Interviewer: How does an antibody grip helices where charged side chains surround small greasy patches? That is the problem on this chemotaxis protein from Cereibacter.

The target: MTAQDEMALREVLMRLATRLDRLAAVSLAIEDAVGRNIARAGALGRDAETLQKLDDLVQSLAGLGAYAAALADRVDAHQVIDTRDAKKVVQQRSLLGTLTDIEHDDVDSGIADFF

The starting antibody, each chain numbered sequentially: VH: QVQLQESGPGLVAPSQSLSITCTVSGFSLTDYDVNWVRQPPGKGLEWLGMIEDGGSTTYNSALKSRLSISKDNSKSQVFLKMNSLHTDDTARYYCARDDGRGFDYWGQGTTVTVSS VL: DIVLTQSPASLSASVGETVTITCRASGNAINMIAWYQQKQGKSPQLLVYYADTLEDGVPSRFSGSGSGTQYSLKINSLQPDDFGSYYCQHVSLYGTFGGGTKLEIK

Structure prediction before any mutation:
């Protein structure tokens, strides 16, 4: 296992927590915008179910983020993990960069070597 | 080495518009978010907004109606525009790189004075 | 969204003393708190991220701590170079800062 494929487990969990928290905040902003548009139109019926689904999404993403951060607090700061196989399952390139090493060019990991 | 540098007008009259350019080097705007922060004389930091690596923007809700952030990835430039200036907009304006953990690199800032 | 209340607003201390600055969040910040130092006439510099992790190059006399809604920055054995202002930030979609703490060294 090389240093390029190795990350502190605490860092991995905090990057995941950060991304989930940001998605929750984006989802909340969407919920607020949708709610304002529904109120402006004066219609609530089926749109109330959509707002409830958005609220559920916000709470779930925030909960997952908080859970990941709480796990990070329990991990030894020196514990590391091989991220090679985990990187392969992430198809969205911007998300992969957020979860791994942003300072890298195109030569940083085993996943990059396969592309 | 990572660098950010703000360039702005210095002195602007009330009711006019402010345009500031942040020129970056040592990193790509397609890999990092950039944030704008201002600081009135003798006061604290106020976050203005950000532009994400993919181009999505988010603004301070109190200022949103007057702010616009854009970028040109090929020129390594981020732009801040603020309309309808007040004397309260007198501040030092910063751009800063965001690596998801915090703002790890800041420009030197540029002072903008809004005065009659 | 989350409001940060930073205290004290100003603080005077002597070289060699230990000081603590606090940052209270209006909701669970999930350790997404950064701390910045701003020396007079200079840009802010990142000191701490994830509430307790030092940025590379920051002296070990600085330490961050906290969880949930309460966070702190501690500075042991103050040096003359530590004079300036300190800010906490909730690192989220909105980059909210605390009101700042001005540290004056006697």
């Amino acid at each position: 296992m090389t240093a390029q494929d190795e990350m502190a487990l605490r860092e991995v969990l905090m990057r995941l927590a950060t991304r989930l928290d940001r998605l929750a905040a984006v989802s909340l902003a969407i919920e607020d915008a949708v709610g304002r548009n529904i109120a402006r139109a004066g219609a609530l019926g089926r749109d109330a179910e959509t707002l409830q689904k958005l609220d559920d999404l916000v709470q779930s993403l925030a909960g997952l983020g908080a859970y990941a951060a709480a796990l990070a607090d329990r991990v030894d700061a020196h514990q590391v993990i091989d991220t090679r196989d985990a990187k392969k399952v992430v198809q969205q390139r911007s998300l992969l960069g957020t979860l791994t090493d942003i300072e890298h060019d195109d030569v940083d990991s085993g996943i990059a070597d396969f592309f | 080495q990572v660098q950010l540098q703000e360039s702005g007008p210095g002195l602007v009259a009330p009711s006019q518009s402010l345009s500031i350019t942040c020129t970056v080097s040592g990193f790509s705007l397609t890999d990092y978010d950039v944030n704008w922060v201002r600081q009135p004389p003798g006061k604290g930091l106020e976050w203005l907004g950000m532009i994400e690596d993919g181009g999505s923007t988010t603004y301070n809700s109190a200022l949103k109606s007057r702010l616009s952030i854009s970028k040109d990835n090929s020129k390594s430039q981020v732009f801040l525009k603020m309309n309808s200036l007040h004397t309260d907009d007198t501040a030092r304006y910063y751009c800063a790189r965001d690596d998801g953990r915090g703002f790890d690199y800041w420009g030197q800032g540029t002072t903008v004075t809004v005065s009659s | 969204d989350i409001v940060l209340t930073q205290s004290p607003a100003s603080l005077s201390a002597s070289v060699g003393e230990t000081v603590t600055i606090t940052c209270r969040a209006s909701g669970n910040a999930i350790n997404m708190i950064a701390w910045y130092q701003q020396k007079q006439g200079k840009s802010p510099q990142l000191l701490v991220y994830y509430a307790d992790t030092l940025e590379d190059g920051v002296p070990s006399r600085f330490s961050g701590s906290g969880s949930g809604t309460q966070y702190s920055l501690k500075i042991n054995s103050l040096q003359p170079d530590d004079f300036g202002s300190y800010y906490c930030q909730h690192v989220s979609l909105y980059g909210t800062f605390g009101g700042g703490t001005k540290l004056e060294i006697k």

Designer: It must cover nonpolar surface without stranding charges. Nothing here is measured in a lab: the structures are computed, and each effect is judged from the predicted interface. Each design is compared with the baseline, the best so far.

Interviewer: What about VH arginine 101 to asparagine, with VL isoleucine 30 to asparagine, leucine 93 to isoleucine and tyrosine 94 to histidine?

Designer: That is predicted to be strongly deleterious, leaving no reliable pose. In the baseline, VH Arg101 in CDR-H3 pairs with target Glu11, while VL Ile30 in CDR-L1 rests against target Asp21 and Ala66. The asparagines plausibly sacrifice both charge and nonpolar cover.

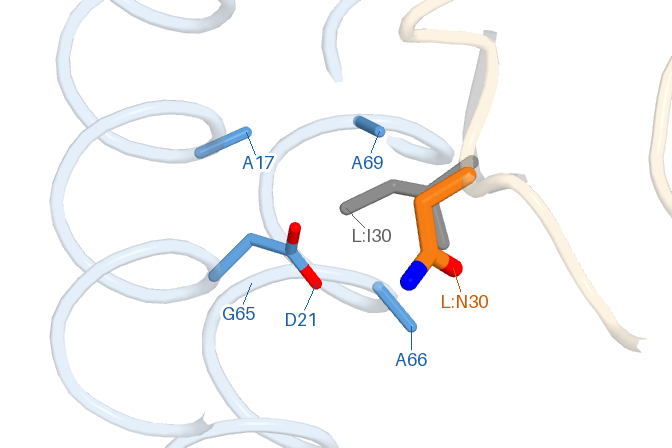
VL isoleucine 30 to asparagine, overlaid on the baseline pose near target Asp21 and Ala66, with the old side chain gray, the new orange and target residues blue. These views use one predicted model apiece and draw its polar contacts as dashes; the text follows the consensus of the predictions, so the two can differ.

Interviewer: And VH arginine 101 to phenylalanine and phenylalanine 103 to lysine, with VL threonine 53 to serine and valine 91 to isoleucine?

Designer: These are predicted to be strongly deleterious, with no dependable placement. Phenylalanine cannot form the salt bridge to target Glu11. The other positions have little target contact, so any harm there may be indirect.

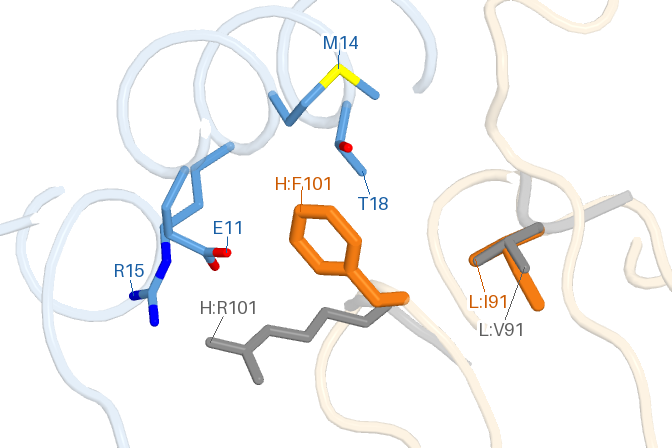
VH arginine 101 to phenylalanine and VL valine 91 to isoleucine, overlaid near target Glu11 and Arg15.

Interviewer: VH threonine 58 to alanine, with VL methionine 32 to leucine and aspartate 52 to tryptophan?

Designer: The combination is predicted to be beneficial and becomes the baseline. VL Leu32 covers target Met14 and Asp21 as well as methionine's partner, Thr18. In CDR-L2, VL Trp52 lies against target Arg10, replacing a salt bridge. Broader packing seems to outweigh that loss and VL Tyr50's lost hydrogen bond to target Glu11. VH 58 stays uninvolved.

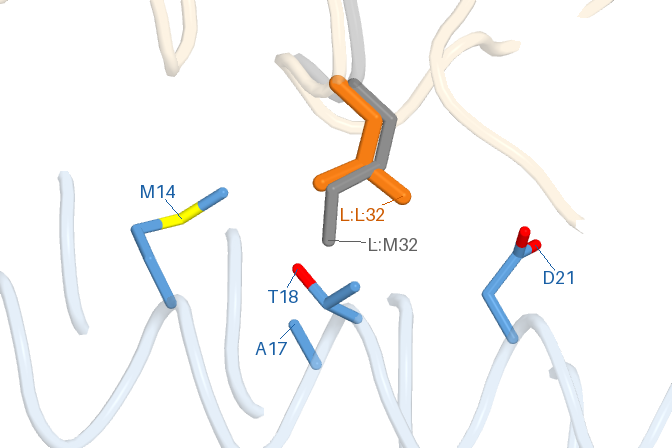
VL methionine 32 to leucine beside target Met14, Thr18 and Asp21.

Interviewer: VH aspartate 98 to serine, with VL isoleucine 30 to glutamine, tyrosine 49 to aspartate and tyrosine 50 to glycine?

Designer: They are predicted to be strongly deleterious, and the pose becomes uncertain. Glycine removes the ring covering target Met14, and glutamine puts a polar group by target Ala66. Both probably weaken packing.

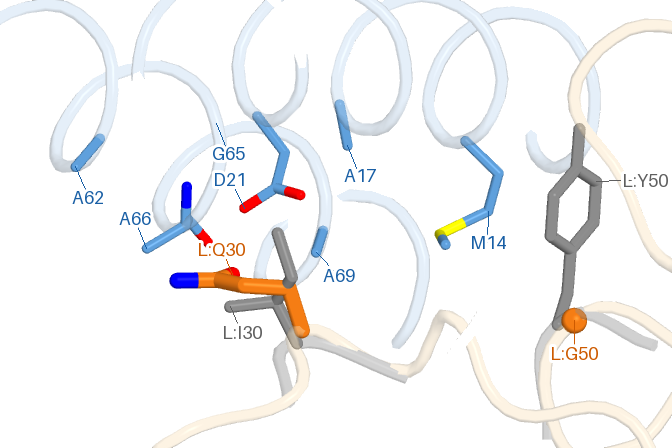
VL isoleucine 30 to glutamine and tyrosine 50 to glycine, overlaid near target Met14 and Ala66.

Interviewer: VL isoleucine 30 to leucine, tryptophan 52 to lysine and leucine 93 to proline?

Designer: This design is predicted to be deleterious. The pose shifts: VL Leu30 leaves target Asp21 for Ala69, VL Lys52 pairs with target Asp73, and VL Pro93 makes a backbone hydrogen bond to target Arg22. VH gains salt bridges, but VL Leu32 loses target Thr18 and Asp21, which may matter more.

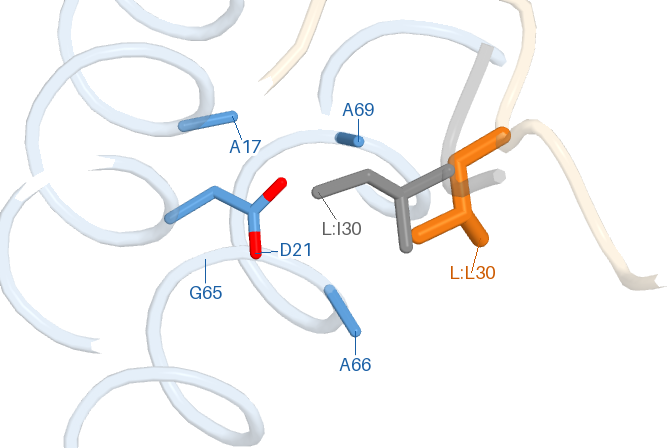
VL isoleucine 30 to leucine near target Asp21, Ala66 and Ala69.

Interviewer: VH arginine 101 to glutamine, with VL leucine 32 to phenylalanine and serine 92 to leucine?

Designer: The set is predicted to be strongly deleterious, without a trustworthy pose. Glutamine lacks the charge for target Glu11, and the larger VL side chains may crowd target Asp21.

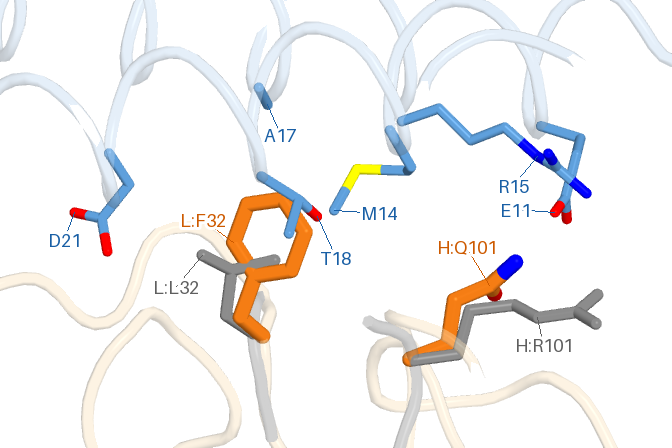
VL leucine 32 to phenylalanine and VH arginine 101 to glutamine, overlaid near target Glu11, Thr18 and Asp21.

Interviewer: VH arginine 101 to phenylalanine, with VL isoleucine 33 to valine and tryptophan 52 to aspartate?

Designer: These too are predicted to be strongly deleterious, and placement is unresolved. The salt bridge to target Glu11 and the ring against target Arg10 are removed together. VL Ile33 has no steady contact to lose.

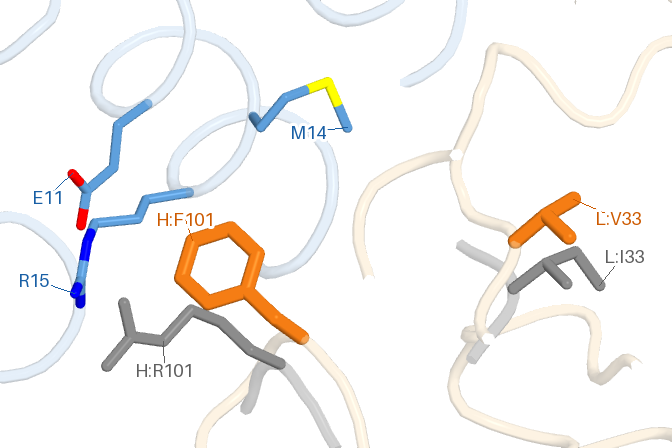
VH arginine 101 to phenylalanine and VL isoleucine 33 to valine near target Glu11 and Arg15.

Interviewer: VL leucine 32 to isoleucine, tyrosine 50 to lysine and leucine 93 to phenylalanine?

Designer: That trio is predicted to be strongly deleterious, yielding no convincing pose. Lysine probably covers target Met14 poorly. The other changes reshape packing, including CDR-L3's fit against target Arg22, Ala25 and Val26.

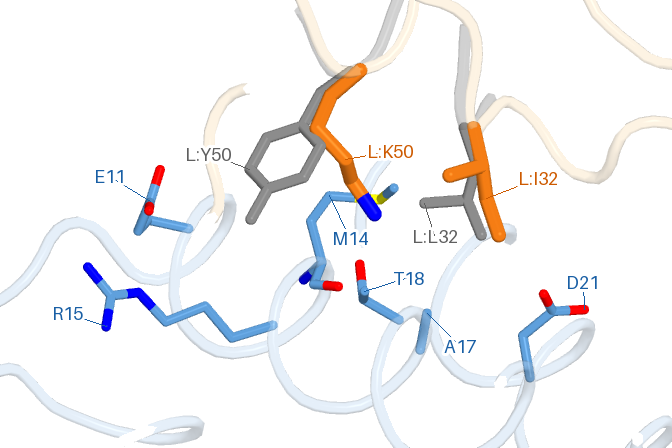
VL tyrosine 50 to lysine and leucine 32 to isoleucine, overlaid near target Met14 and Thr18.

Interviewer: VH glycine 54 to aspartate and aspartate 98 to tyrosine, with VL tyrosine 50 to tryptophan and glutamate 55 to lysine?

Designer: Together they are predicted to be beneficial, and all carry forward. Where tyrosine covers target Met14, VL Trp50 spans Glu11, Met14 and Arg15 and hydrogen-bonds to Thr18, as suits a larger ring with an NH donor. VL Trp52 also reaches target Ala72. VH Tyr98 only grazes the target, and the other two make no steady contact.

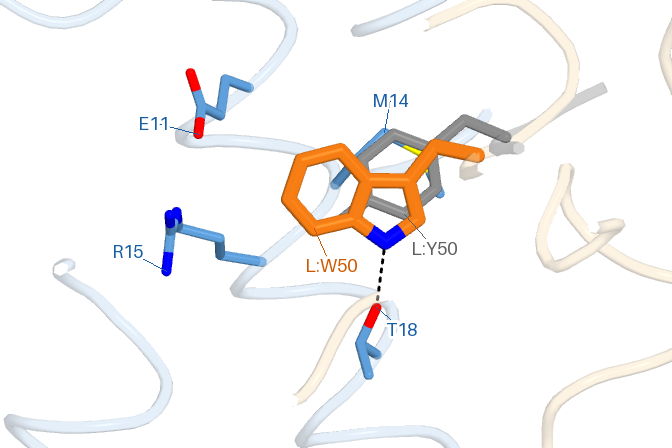
VL tyrosine 50 to tryptophan among target Glu11, Met14, Arg15 and Thr18.

Interviewer: What about reverting VH tyrosine 98 to aspartate, VL tryptophan 50 to tyrosine and VL lysine 55 to glutamate?

Designer: The reversal is predicted to be deleterious. VH Asp98 gains a salt bridge to target Arg22, but VL Tyr50 misses target Arg15 and Thr18, and VL Trp52 loses target Met14 and Ala72. VH Asp54 remains, so it seems insufficient to explain the earlier gain.

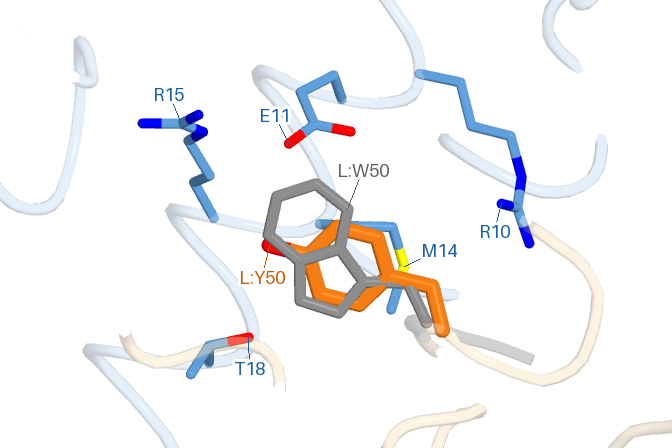
VL tryptophan 50 to tyrosine near target Glu11, Met14 and Thr18.

Interviewer: VL leucine 32 to tyrosine, serine 92 to phenylalanine and leucine 93 to glutamine?

Designer: They are predicted to be strongly deleterious, with no settled pose. Two rings may overfill the space by target Asp21, while glutamine replaces nonpolar packing on target Ala25.

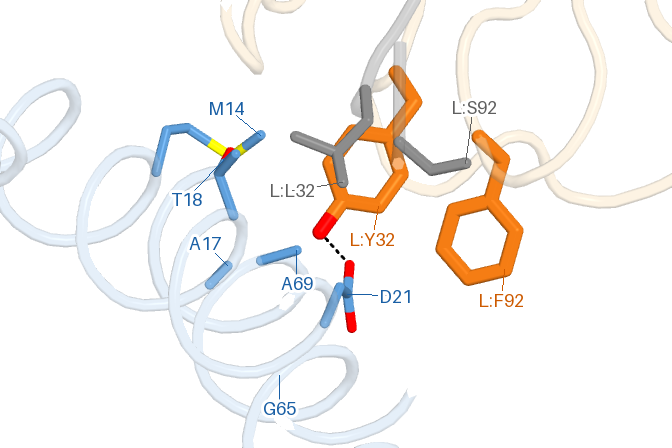
VL leucine 32 to tyrosine and serine 92 to phenylalanine near target Thr18 and Asp21.

Interviewer: VH aspartate 33 to glycine and tyrosine 98 to lysine, with VL isoleucine 30 to arginine and leucine 93 to phenylalanine?

Designer: This is predicted to be strongly deleterious, and no credible pose emerges. Target Arg22 loses its CDR-H1 salt bridge partner, VH Asp33, and may face a repelling lysine. VL Arg30 probably fits badly against target Gly65 and Ala66.

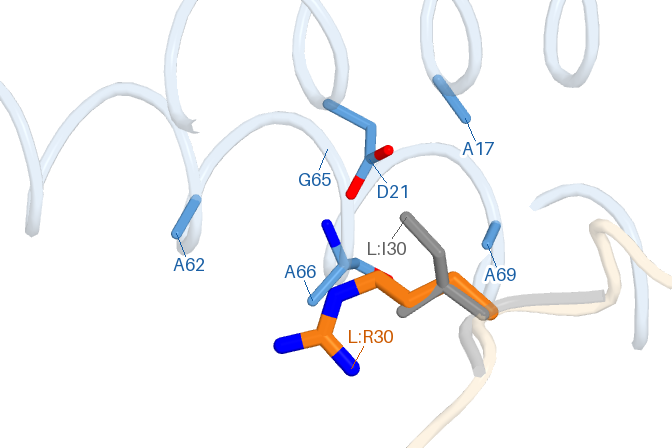
VL isoleucine 30 to arginine, overlaid near target Asp21, Gly65 and Ala66.

Interviewer: VH tyrosine 32 to histidine, glutamate 52 to asparagine and arginine 101 to lysine?

Designer: These are predicted to be beneficial and form the new baseline. The contacts don't explain why. VH His32 drops faint loop contacts, and VH Asn52 gives up a salt bridge to target Arg22. VH Lys101 keeps arginine's bridge to target Asp101, loses Glu11 and stays near the like-charged Arg15.

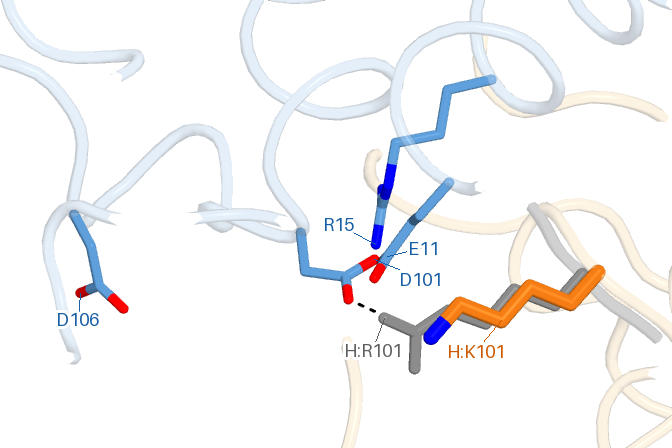
VH arginine 101 to lysine near target Glu11, Arg15 and Asp101.

Interviewer: VH aspartate 31 to phenylalanine and aspartate 53 to asparagine, with VL leucine 93 to threonine?

Designer: The design is predicted to be strongly deleterious. VH Phe31 escapes repulsion from target Glu103 and Asp105 but forfeits a hydrogen bond to His104. VH Asn53 merely brushes target Arg22. The shorter VL Thr93 keeps target Ala25 but loses Arg22 and Val26, and VL Leu32 loses target Met14, suggesting a looser fit.

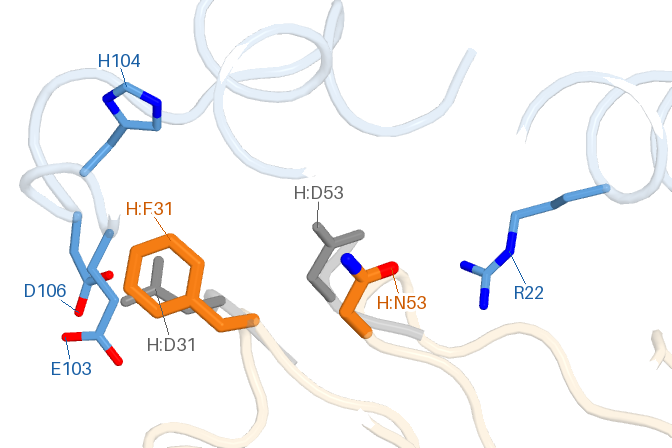
VH aspartate 31 to phenylalanine and aspartate 53 to asparagine near target Arg22, Glu103 and His104.

Interviewer: VL tryptophan 50 to tyrosine, tryptophan 52 to glutamine and tyrosine 94 to leucine?

Designer: That is predicted to be strongly deleterious. VL Tyr50 gains a backbone hydrogen bond to target Arg10 but loses Glu11 and Thr18. VL Gln52 keeps target Arg10 without Met14 or Ala72, and VL Leu94 makes no steady contact. VH Lys101's new bridge to target Glu11 apparently cannot compensate.

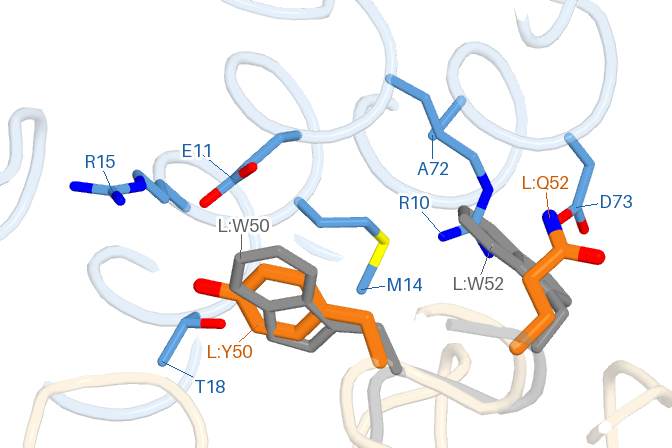
VL tryptophan 50 to tyrosine and tryptophan 52 to glutamine near target Arg10, Met14 and Ala72.

Interviewer: VL isoleucine 30 to tyrosine, tryptophan 50 to lysine and serine 92 to asparagine?

Designer: The three are predicted to be strongly deleterious, leaving the pose undetermined. Tyrosine may crowd target Ala66, lysine removes a ring from target Met14, and asparagine may disrupt serine's hydrogen bond to target Asp21.

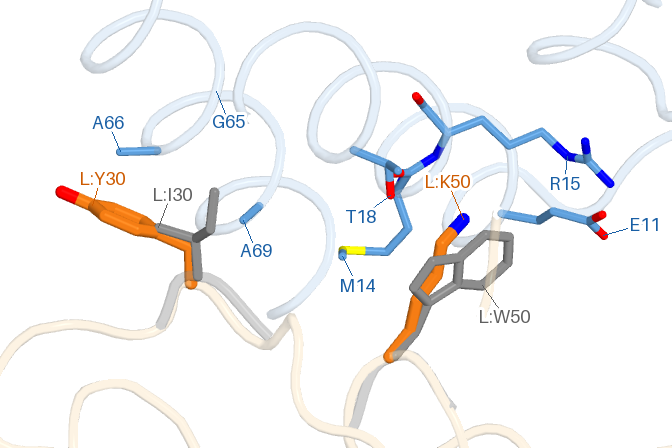
VL isoleucine 30 to tyrosine and tryptophan 50 to lysine, overlaid near target Met14 and Ala66.

Interviewer: VH lysine 101 to phenylalanine, with VL tryptophan 50 to tyrosine and tryptophan 52 to aspartate?

Designer: This combination is predicted to be strongly deleterious, with no reliable pose. It removes the charge facing target Asp101 and probably thins the cover over target Met14.

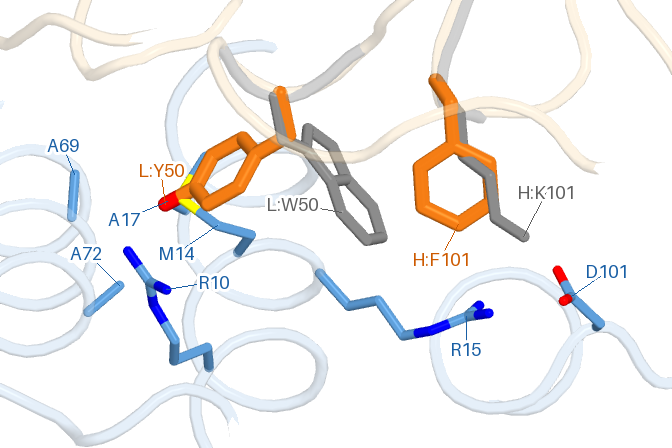
VL tryptophan 50 to tyrosine and VH lysine 101 to phenylalanine, overlaid near target Met14 and Asp101.

Interviewer: Which design is best overall?

Designer: The one that introduces VH His32, Asn52 and Lys101. It also carries VH Asp54, Ala58 and Tyr98, and VL Leu32, Trp50, Trp52 and Lys55. It is predicted to be far better than the start, with moderate confidence in its interface.

Its sequence: VH: QVQLQESGPGLVAPSQSLSITCTVSGFSLTDHDVNWVRQPPGKGLEWLGMINDDGSTAYNSALKSRLSISKDNSKSQVFLKMNSLHTDDTARYYCARYDGKGFDYWGQGTTVTVSS VL: DIVLTQSPASLSASVGETVTITCRASGNAINLIAWYQQKQGKSPQLLVYWAWTLKDGVPSRFSGSGSGTQYSLKINSLQPDDFGSYYCQHVSLYGTFGGGTKLEIK

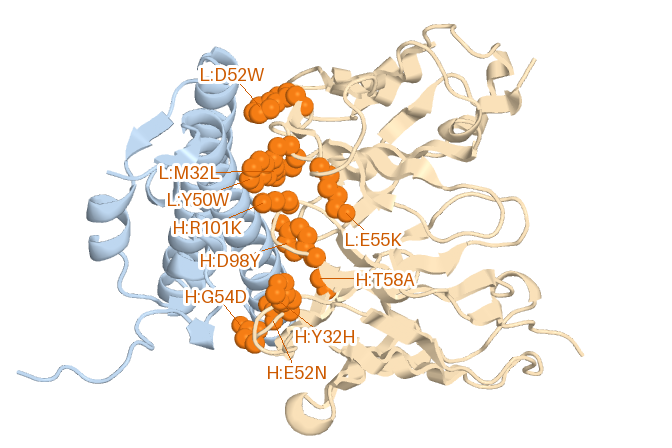
The whole final complex, target pale blue and binder pale orange, with changed side chains as orange spheres.

Interviewer: What does this target want from a binder?

Designer: The predictions favor VL Trp50, Trp52 and Leu32 packed around target Met14, flanked by aliphatic VL Ile30 at target Ala66 and VL Leu93 at target Ala25 and Val26. They favor an acid at VH 33 for target Arg22 and a positive charge at VH 101 for target Asp101 or Glu11. Hydrogen bonds join VL Asn31, VL Ser92 and VH Asp31 to target Asp73, Asp21 and His104, respectively.

Since changes come in groups, individual roles remain inferences. Still, the predictions disfavor neutralizing VH 101, shrinking the tryptophans, putting bulky rings at VL 30, 32, 92 or 93, and trading packing for extra salt bridges.